# Fitting a helical minibinder to a Deinococci N-acetyltransferase

How does a helical protein grip a surface made largely of loops? This site on an N-acetyltransferase from Deinococci mixes prolines and other nonpolar residues with charged side chains and exposed backbone. Covering it displaces water, which is favorable for nonpolar groups but costly for polar ones left without a partner.

Target sequence: MIVEPKTSGALTHANTVSVRPARSEDVPLIFENIGYWASQGRMLVRPMQNIFENLRDFFVAEVMTDDGPRFAGNGALHILWGDIAEVRGLAVAPEVRSSGVGRALVEACEAEARRVGIPLLFAWTYEVGFFERCGFTLIDKTKDLHPRVWSECLRCPFYVGCNENGMVKPLHDVPRPRNLPEPPPAQLPPGII

Starting binder, 63 residues: RTPEEAEENYERRERRIREGYEKLIEEARKAGDEALEQFYREQYEEIMQINYQYHTEMIELLQ

The predicted pose of the binder on its target:
Amino acid sequence: MIVEPKTSGALTHANTVSVRPARSEDVPLIFENIGYWASQGRMLVRPMQNIFENLRDFFVAEVMTDDGPRFAGNGALHILWGDIAEVRGLAVAPEVRSSGVGRALVEACEAEARRVGIPLLFAWTYEVGFFERCGFTLIDKTKDLHPRVWSECLRCPFYVGCNENGMVKPLHDVPRPRNLPEPPPAQLPPGII
Amino acid sequence: RTPEEAEENYERRERRIREGYEKLIEEARKAGDEALEQFYREQYEEIMQINYQYHTEMIELLQ
């Protein structure tokens, strides 16, 4: 089940995609890759300081070449509460022609969520079709969402008029935490409440 | 990705952020909502600091 359009001409049959936890030395490549997509209006900029401080959230995709592994993309799983985590910063390197890099990054995020016992994945995205092929389902932004999903949106310079879609994927094999404390309410601006 | 391109990208982001927050701040002021106006002014300052930090890190990387 391939969520990305196949590219022709530049692909090699032998390129294998692998995903691993990010290392400190990956941060300049993650920074530049996010920066490229930010220049295209597709993501928010992230200072290197933010990437370093959240390094354990990040995964790096690599494609194997005759010259060894080459950076192919990044993604992050950010734990929002004991029952929900967000797939963030999902970006395939613009020069990569291999299919399946984005899916491999999502799968790594899913595996990590399972490992730490999180039963629900969340994503804000414009790429609904891609995430649907990864098993995510569109949700209605106007309903009560988990209050922690708003954590970065309130700091977004495009907060007014933002058209990103909320999408979720339950991990049915992960039991719901028992005795989970209620999350803090979303901190909305004064006067909006 | 040259220093000149990075500077142009910074200026474009700065302008978009400024224009977005100027609109939000003016709407809050017209509504007489001083708390919301102050919230947007604080968010504007924070977002501009993040944008500037990203820019300085990008320039450093390009050297």

All structures and outcomes here are model predictions, and none comes from an experiment.

The binder has two helices. Initially, helix 1 touches target Val45 and the loop around Pro157, while helix 2 reaches target Phe31, Pro47, Arg155 and Pro189. Each variant makes swaps in the binder and is compared with the parent, the best design so far.

## Q43N

Predicted binding is about the same. Gln43, in binder helix 2, only grazes target Leu154 and Arg155. The shorter Asn keeps the amide and hydrogen-bonds to the Leu154 backbone. That bond may merely repay the cost of shedding water, and the parent stays.

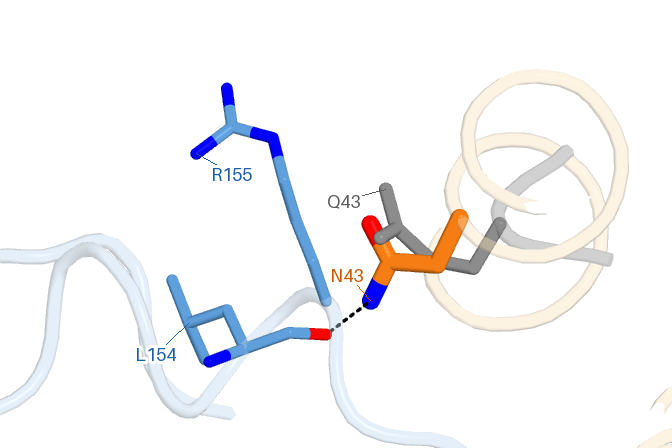
Q43N near target Leu154 and Arg155, with the old side chain gray, the new one orange and target residues blue, as in all close-ups. Here and below, any dashes link polar atoms that lie close in one sampled model; only those that persist from model to model count as bonds in the text.

## R1Q+E46V

This variant is a poorer predicted binder, with no reliable placement on the target. In the parent, N-terminal Arg1 brushes target Glu32, and Glu46 in helix 2 forms a salt bridge with target Arg155. Both swaps remove a charge facing its opposite, but their effects cannot be separated.

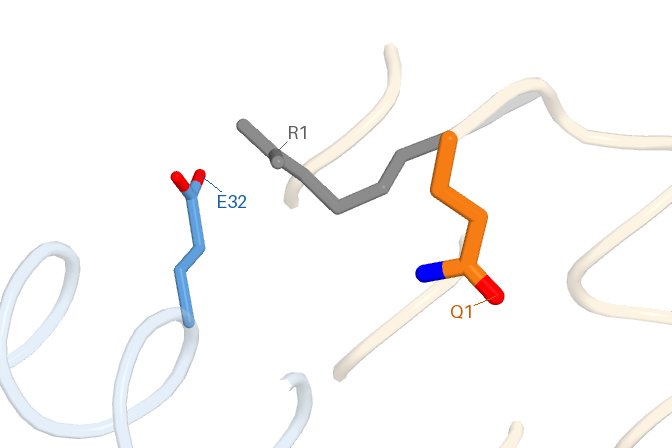
R1Q near target Glu32, with the variant overlaid on the parent's pose.

## Y54L

Predicted binding is weaker. Binder Tyr54, in helix 2, lies against target Phe31, Val45 and Pro47, and with Leu the model settles on no clear arrangement. Leucine is nonpolar but differently shaped, so greasiness alone apparently does not satisfy this patch in this parent.

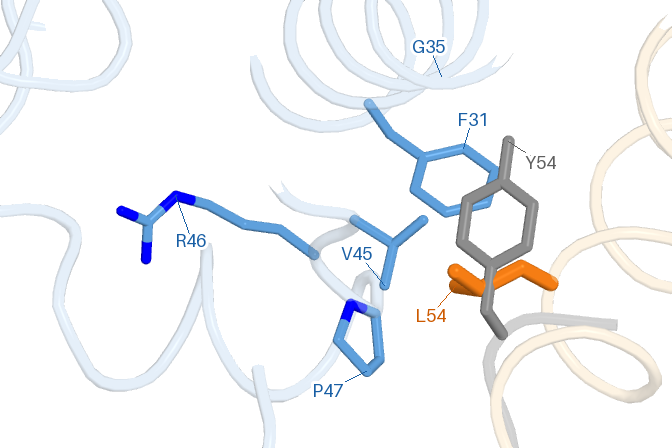
Y54L among target Phe31, Gly35, Val45, Arg46 and Pro47.

## L36I+E57K

The pair comes out behind in the prediction and has no dependable pose. Both positions are in helix 2. Binder Leu36 rests on target Pro189 and Ile192, while Glu57 lies along Phe31, Pro47 and Met48 and hydrogen-bonds to the Met48 backbone. Lysine cannot accept a hydrogen bond, a plausible cost, though the altered branching at position 36 could also matter.

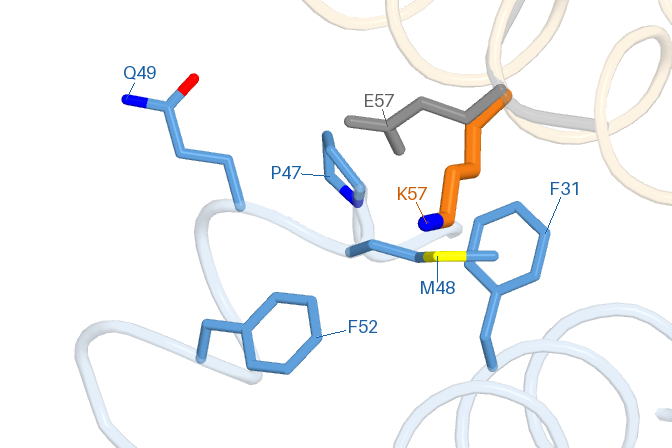
E57K near target Phe31, Pro47, Met48 and Gln49, overlaid on the parent's pose.

## R13K+L61I

The prediction is essentially unchanged. In helix 1, Arg13 leans on target Val45, which Lys hardly reaches. At the end of helix 2, Ile61 keeps the contact Leu made with target Phe31 and trades Glu32 for Met48. Binder Glu46 also adds packing against target Arg155. These shifts may be minor or may cancel, and neither swap is kept.

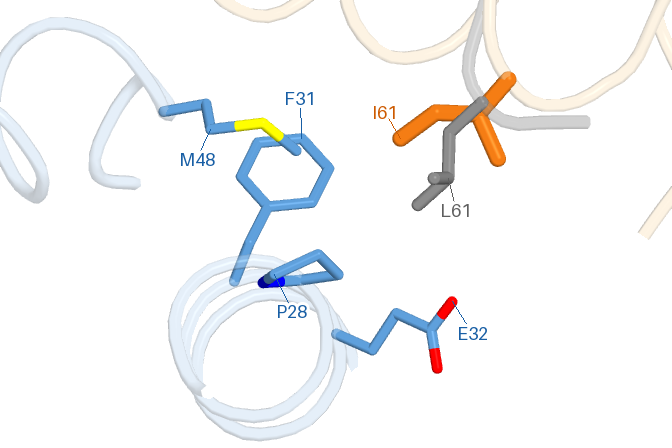
L61I beside target Pro28, Phe31, Glu32 and Met48.

## F39L

This variant comes out level with the parent, which stays. Phe39 in helix 2 covers target Pro189 and Pro190, whereas the smaller Leu makes no lasting contact. Aromatic rings often stack well on proline, yet this contact seems to contribute little.

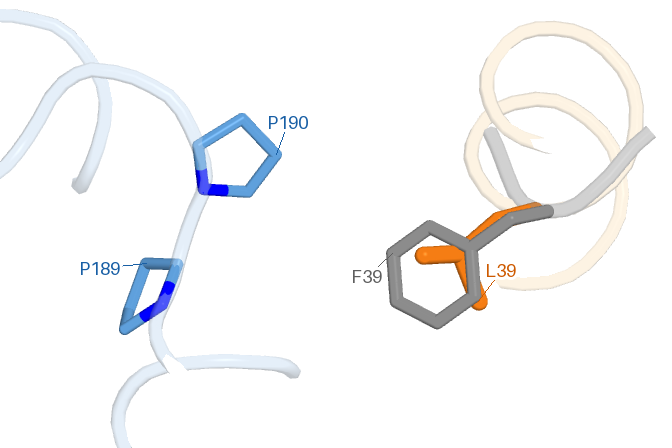
F39L opposite target Pro189 and Pro190.

## N9Y+Y21L+L24V+Q43F

Predicted binding is weaker, and the binder's position becomes uncertain. In the parent's helix 1, Asn9 skims target Ser39, Tyr21 meets Pro157 and Leu24 meets Val160. Gln43 in helix 2 sits at the edge of target Leu154 and Arg155. The swaps shrink side chains that touch the loop and put rings in place of amides, so either gaps or crowding could be responsible.

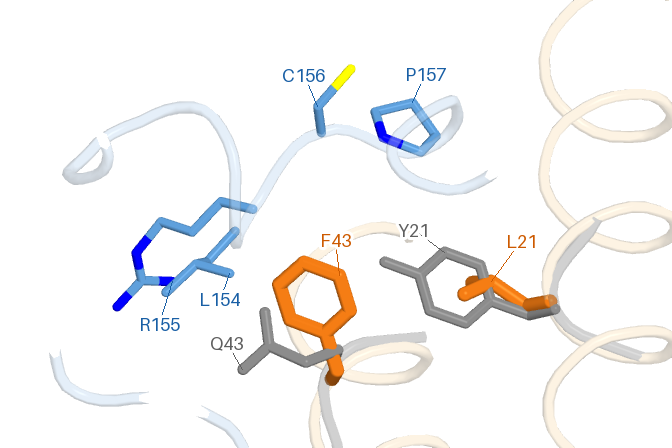
Q43F and Y21L along target Leu154, Arg155, Cys156 and Pro157, overlaid on the parent's pose.

## Q53L+Y54W

These neighboring swaps in helix 2 give a poorer predicted binder that docks in no definite way. Binder Gln53 touches target Pro47 and hydrogen-bonds to Gln49, a bond Leu cannot make. Trp may also be too bulky for the space Tyr54 occupies by target Phe31, Val45 and Pro47.

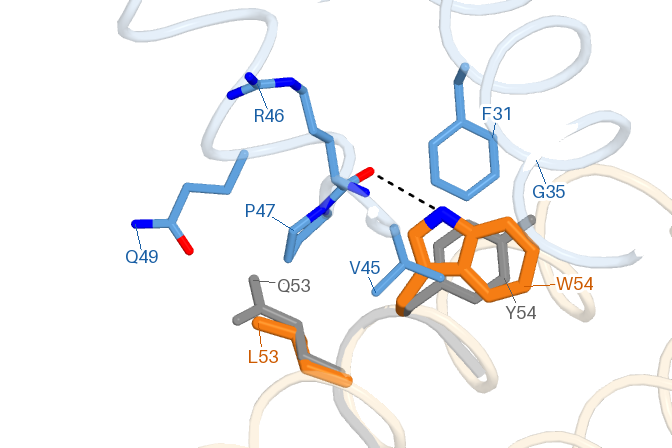
Y54W and Q53L near target Phe31, Val45, Pro47 and Gln49.

## D33E+F39Q+Q53F+E57Y

The variant falls behind in the prediction, without a trustworthy pose. Asp33, in the binder's connecting loop, scarcely meets target Gly191, and Phe39 covers Pro189 and Pro190. Further along helix 2, rings replace Gln53 and Glu57, the hydrogen-bond partners of target Gln49 and the Met48 backbone. Losing those polar groups is a reasonable suspect, although no swap is isolated.

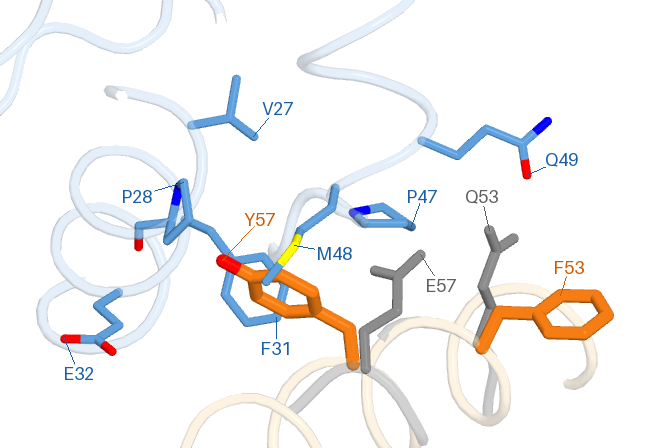
E57Y and Q53F near target Phe31, Pro47, Met48 and Gln49, overlaid on the parent's pose.

## R13Y+E27A+I47W+Y54T

Predicted binding is far stronger, and this variant becomes the parent. In helix 1, Tyr13 keeps the contact Arg made with target Val45, adds a hydrogen bond to its backbone and reaches Phe158. Position 27 has no steady contact as Glu or Ala. In helix 2, where Ile47 only grazed target Arg155, Trp bonds to that residue's backbone and lies against Leu44 and Pro157. Thr54 retains target Phe31 and Val45 but gives up Pro47. Elsewhere, binder Asn9 settles against target Ser39, and Phe39 leaves Pro190.

Tyr and Trp each combine a broad ring with a hydrogen-bond donor, which should suit loops presenting both nonpolar surface and backbone carbonyls. No single swap can take the credit, but position 54 evidently need not be aromatic in this setting.

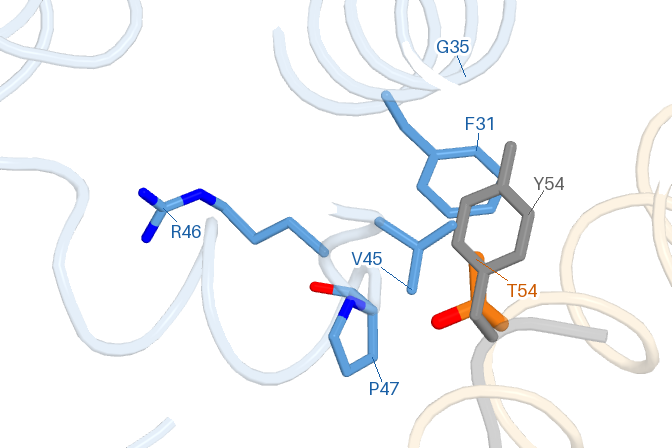
Y54T among target Phe31, Gly35, Val45, Arg46 and Pro47.

## Y13L+Y21V+E46Y+E57M

This is a much poorer predicted binder. In helix 1, Leu13 touches target Ala38 and Val45 but loses Phe158 and the Val45 backbone bond. Val21 keeps target Pro157 but lacks the bond Tyr21 makes to the Arg155 backbone in this parent. In helix 2, Met57 keeps target Phe31 and Met48 but loses Pro47 and the Met48 backbone bond. Position 46 has no steady contact as either Glu or Tyr.

New hydrogen bonds from binder Asn9 and Arg12 to target Ser39 do not compensate. The lost backbone bonds, taken together, are a likely cause.

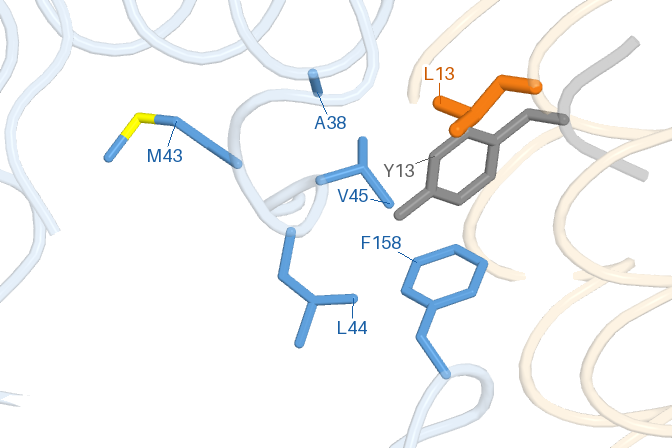
Y13L near target Ala38, Leu44, Val45 and Phe158.

## I17L

The variant comes out ahead in the prediction and is the new parent. Ile17 in helix 1 touches target Pro157, and Leu reaches Phe158 too. Binder Phe39 gains contact with target Leu154, while Tyr21 loses its bond to the Arg155 backbone. Leucine branches farther from the main chain and favors helices more than isoleucine, and either property could explain the gain.

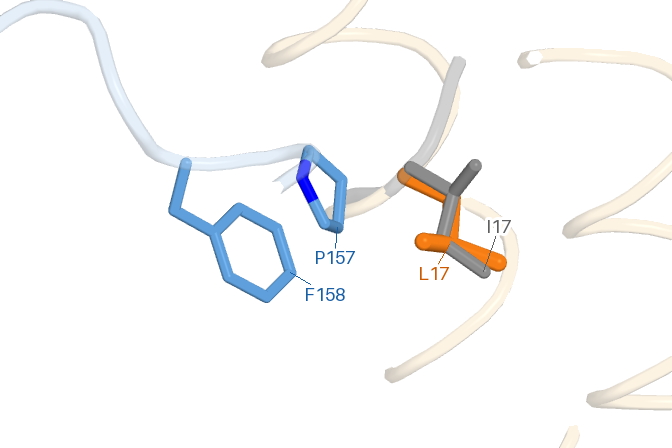
I17L against target Pro157 and Phe158.

## L24N+F39L

Predicted binding is stronger again, and both swaps are carried forward. Leu24 in helix 1 rests on target Pro157, Tyr159 and Val160, whereas Asn hydrogen-bonds to the backbone of Cys156, Pro157 and Val160. Its amide both donates and accepts, a good match for an exposed loop. Leu39 in helix 2 gives up the contact Phe made with target Leu154, while binder Gln43 bonds to the Leu154 backbone and Ala31 meets target Pro190.

Because F39L alone is neutral in the starting design, Asn24 is the likelier source of the gain, though the parents differ.

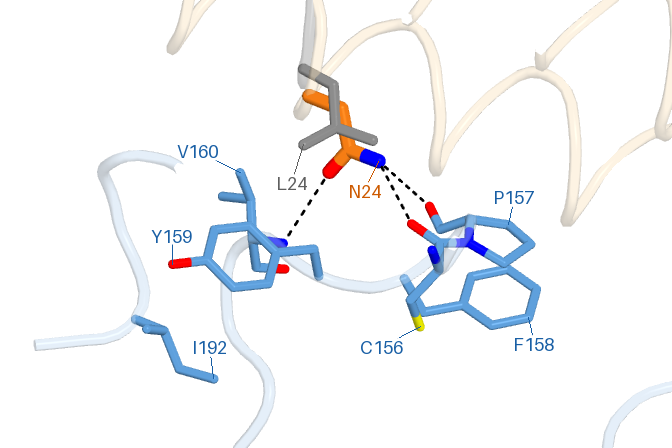
L24N beside target Cys156, Pro157, Tyr159 and Val160.

## Y13F+Q53R

The pair is a poorer predicted binder. Phe13 in helix 1 contacts target Leu44, Val45 and Phe158 but has no hydroxyl to bond to the Val45 backbone. In helix 2, Arg53 only brushes target Pro47 and Gln49, losing the packing and hydrogen bond of Gln. Either loss may be responsible, and the extra ring contacts do not make up the difference.

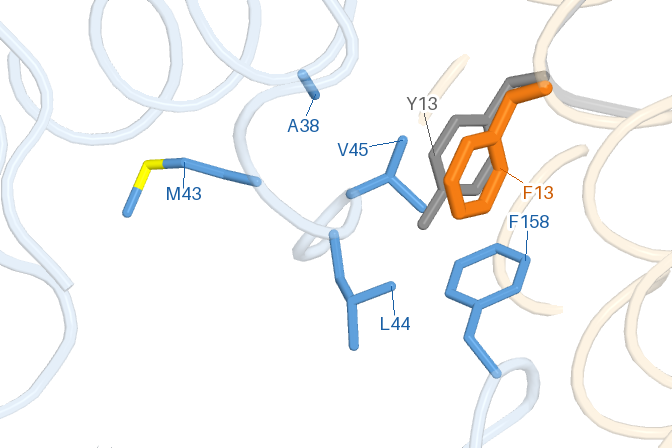
Y13F near target Ala38, Leu44, Val45 and Phe158.

## A27G+N51Q

Predicted binding is much weaker. Ala27 in helix 1 grazes target Val160, and Gly loses even that. In helix 2, Asn51 and its replacement Gln both only skim target Val45. The contacts do not explain so large a drop. Glycine might loosen the helix that carries Asn24, but that is conjecture.

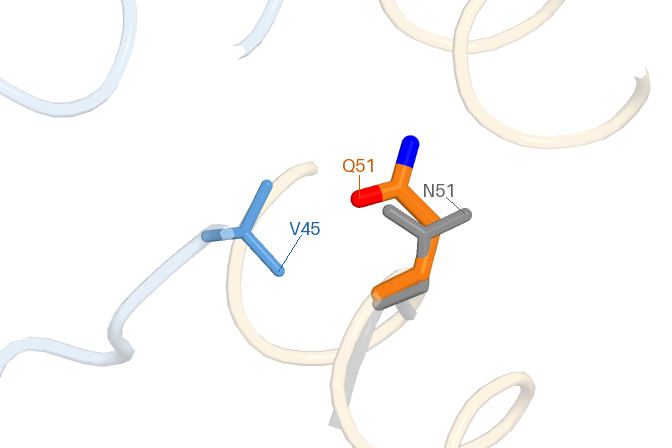
N51Q near target Val45.

## What the target wants from a binder

The best design carries R13Y+I17L+L24N+E27A+F39L+I47W+Y54T. It is a far better predicted binder than the start, and the model places its interface with confidence.

Final sequence: RTPEEAEENYERYERRLREGYEKNIEAARKAGDEALEQLYREQYEEWMQINYQTHTEMIELLQ

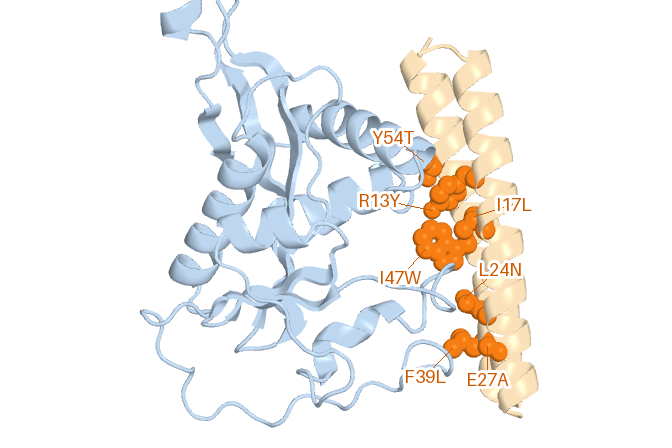
The final complex, with the target pale blue, the binder pale orange and the side chains that differ from the start as orange spheres.

The predictions favor side chains that pair with the target's backbone, supported by nonpolar packing. Binder Tyr13 bonds to target Val45, Tyr21 and Trp47 to Arg155, Gln43 to Leu154, and the small amide of Asn24 to the loop from Cys156 to Val160. Beside them, Leu suits position 17 better than Ile, against target Pro157.

Further along helix 2, the predictions favor keeping polar Gln53 for target Gln49 and an acceptor, Glu57, for the Met48 backbone. Binder Thr54, Met58 and Leu61 cover target Phe31, while Leu36 and Tyr40 rest on Pro189. Position 39 needs no ring, and the initial Glu46 salt bridge is absent from the final interface.

The predictions argue against stripping the hydrogen-bonding groups from binder positions 13, 21, 53 and 57, against Leu at 54 in the starting design, and against Gly27 together with Gln51. Most of this evidence comes from combined swaps, so the overall pattern is firmer than any single assignment.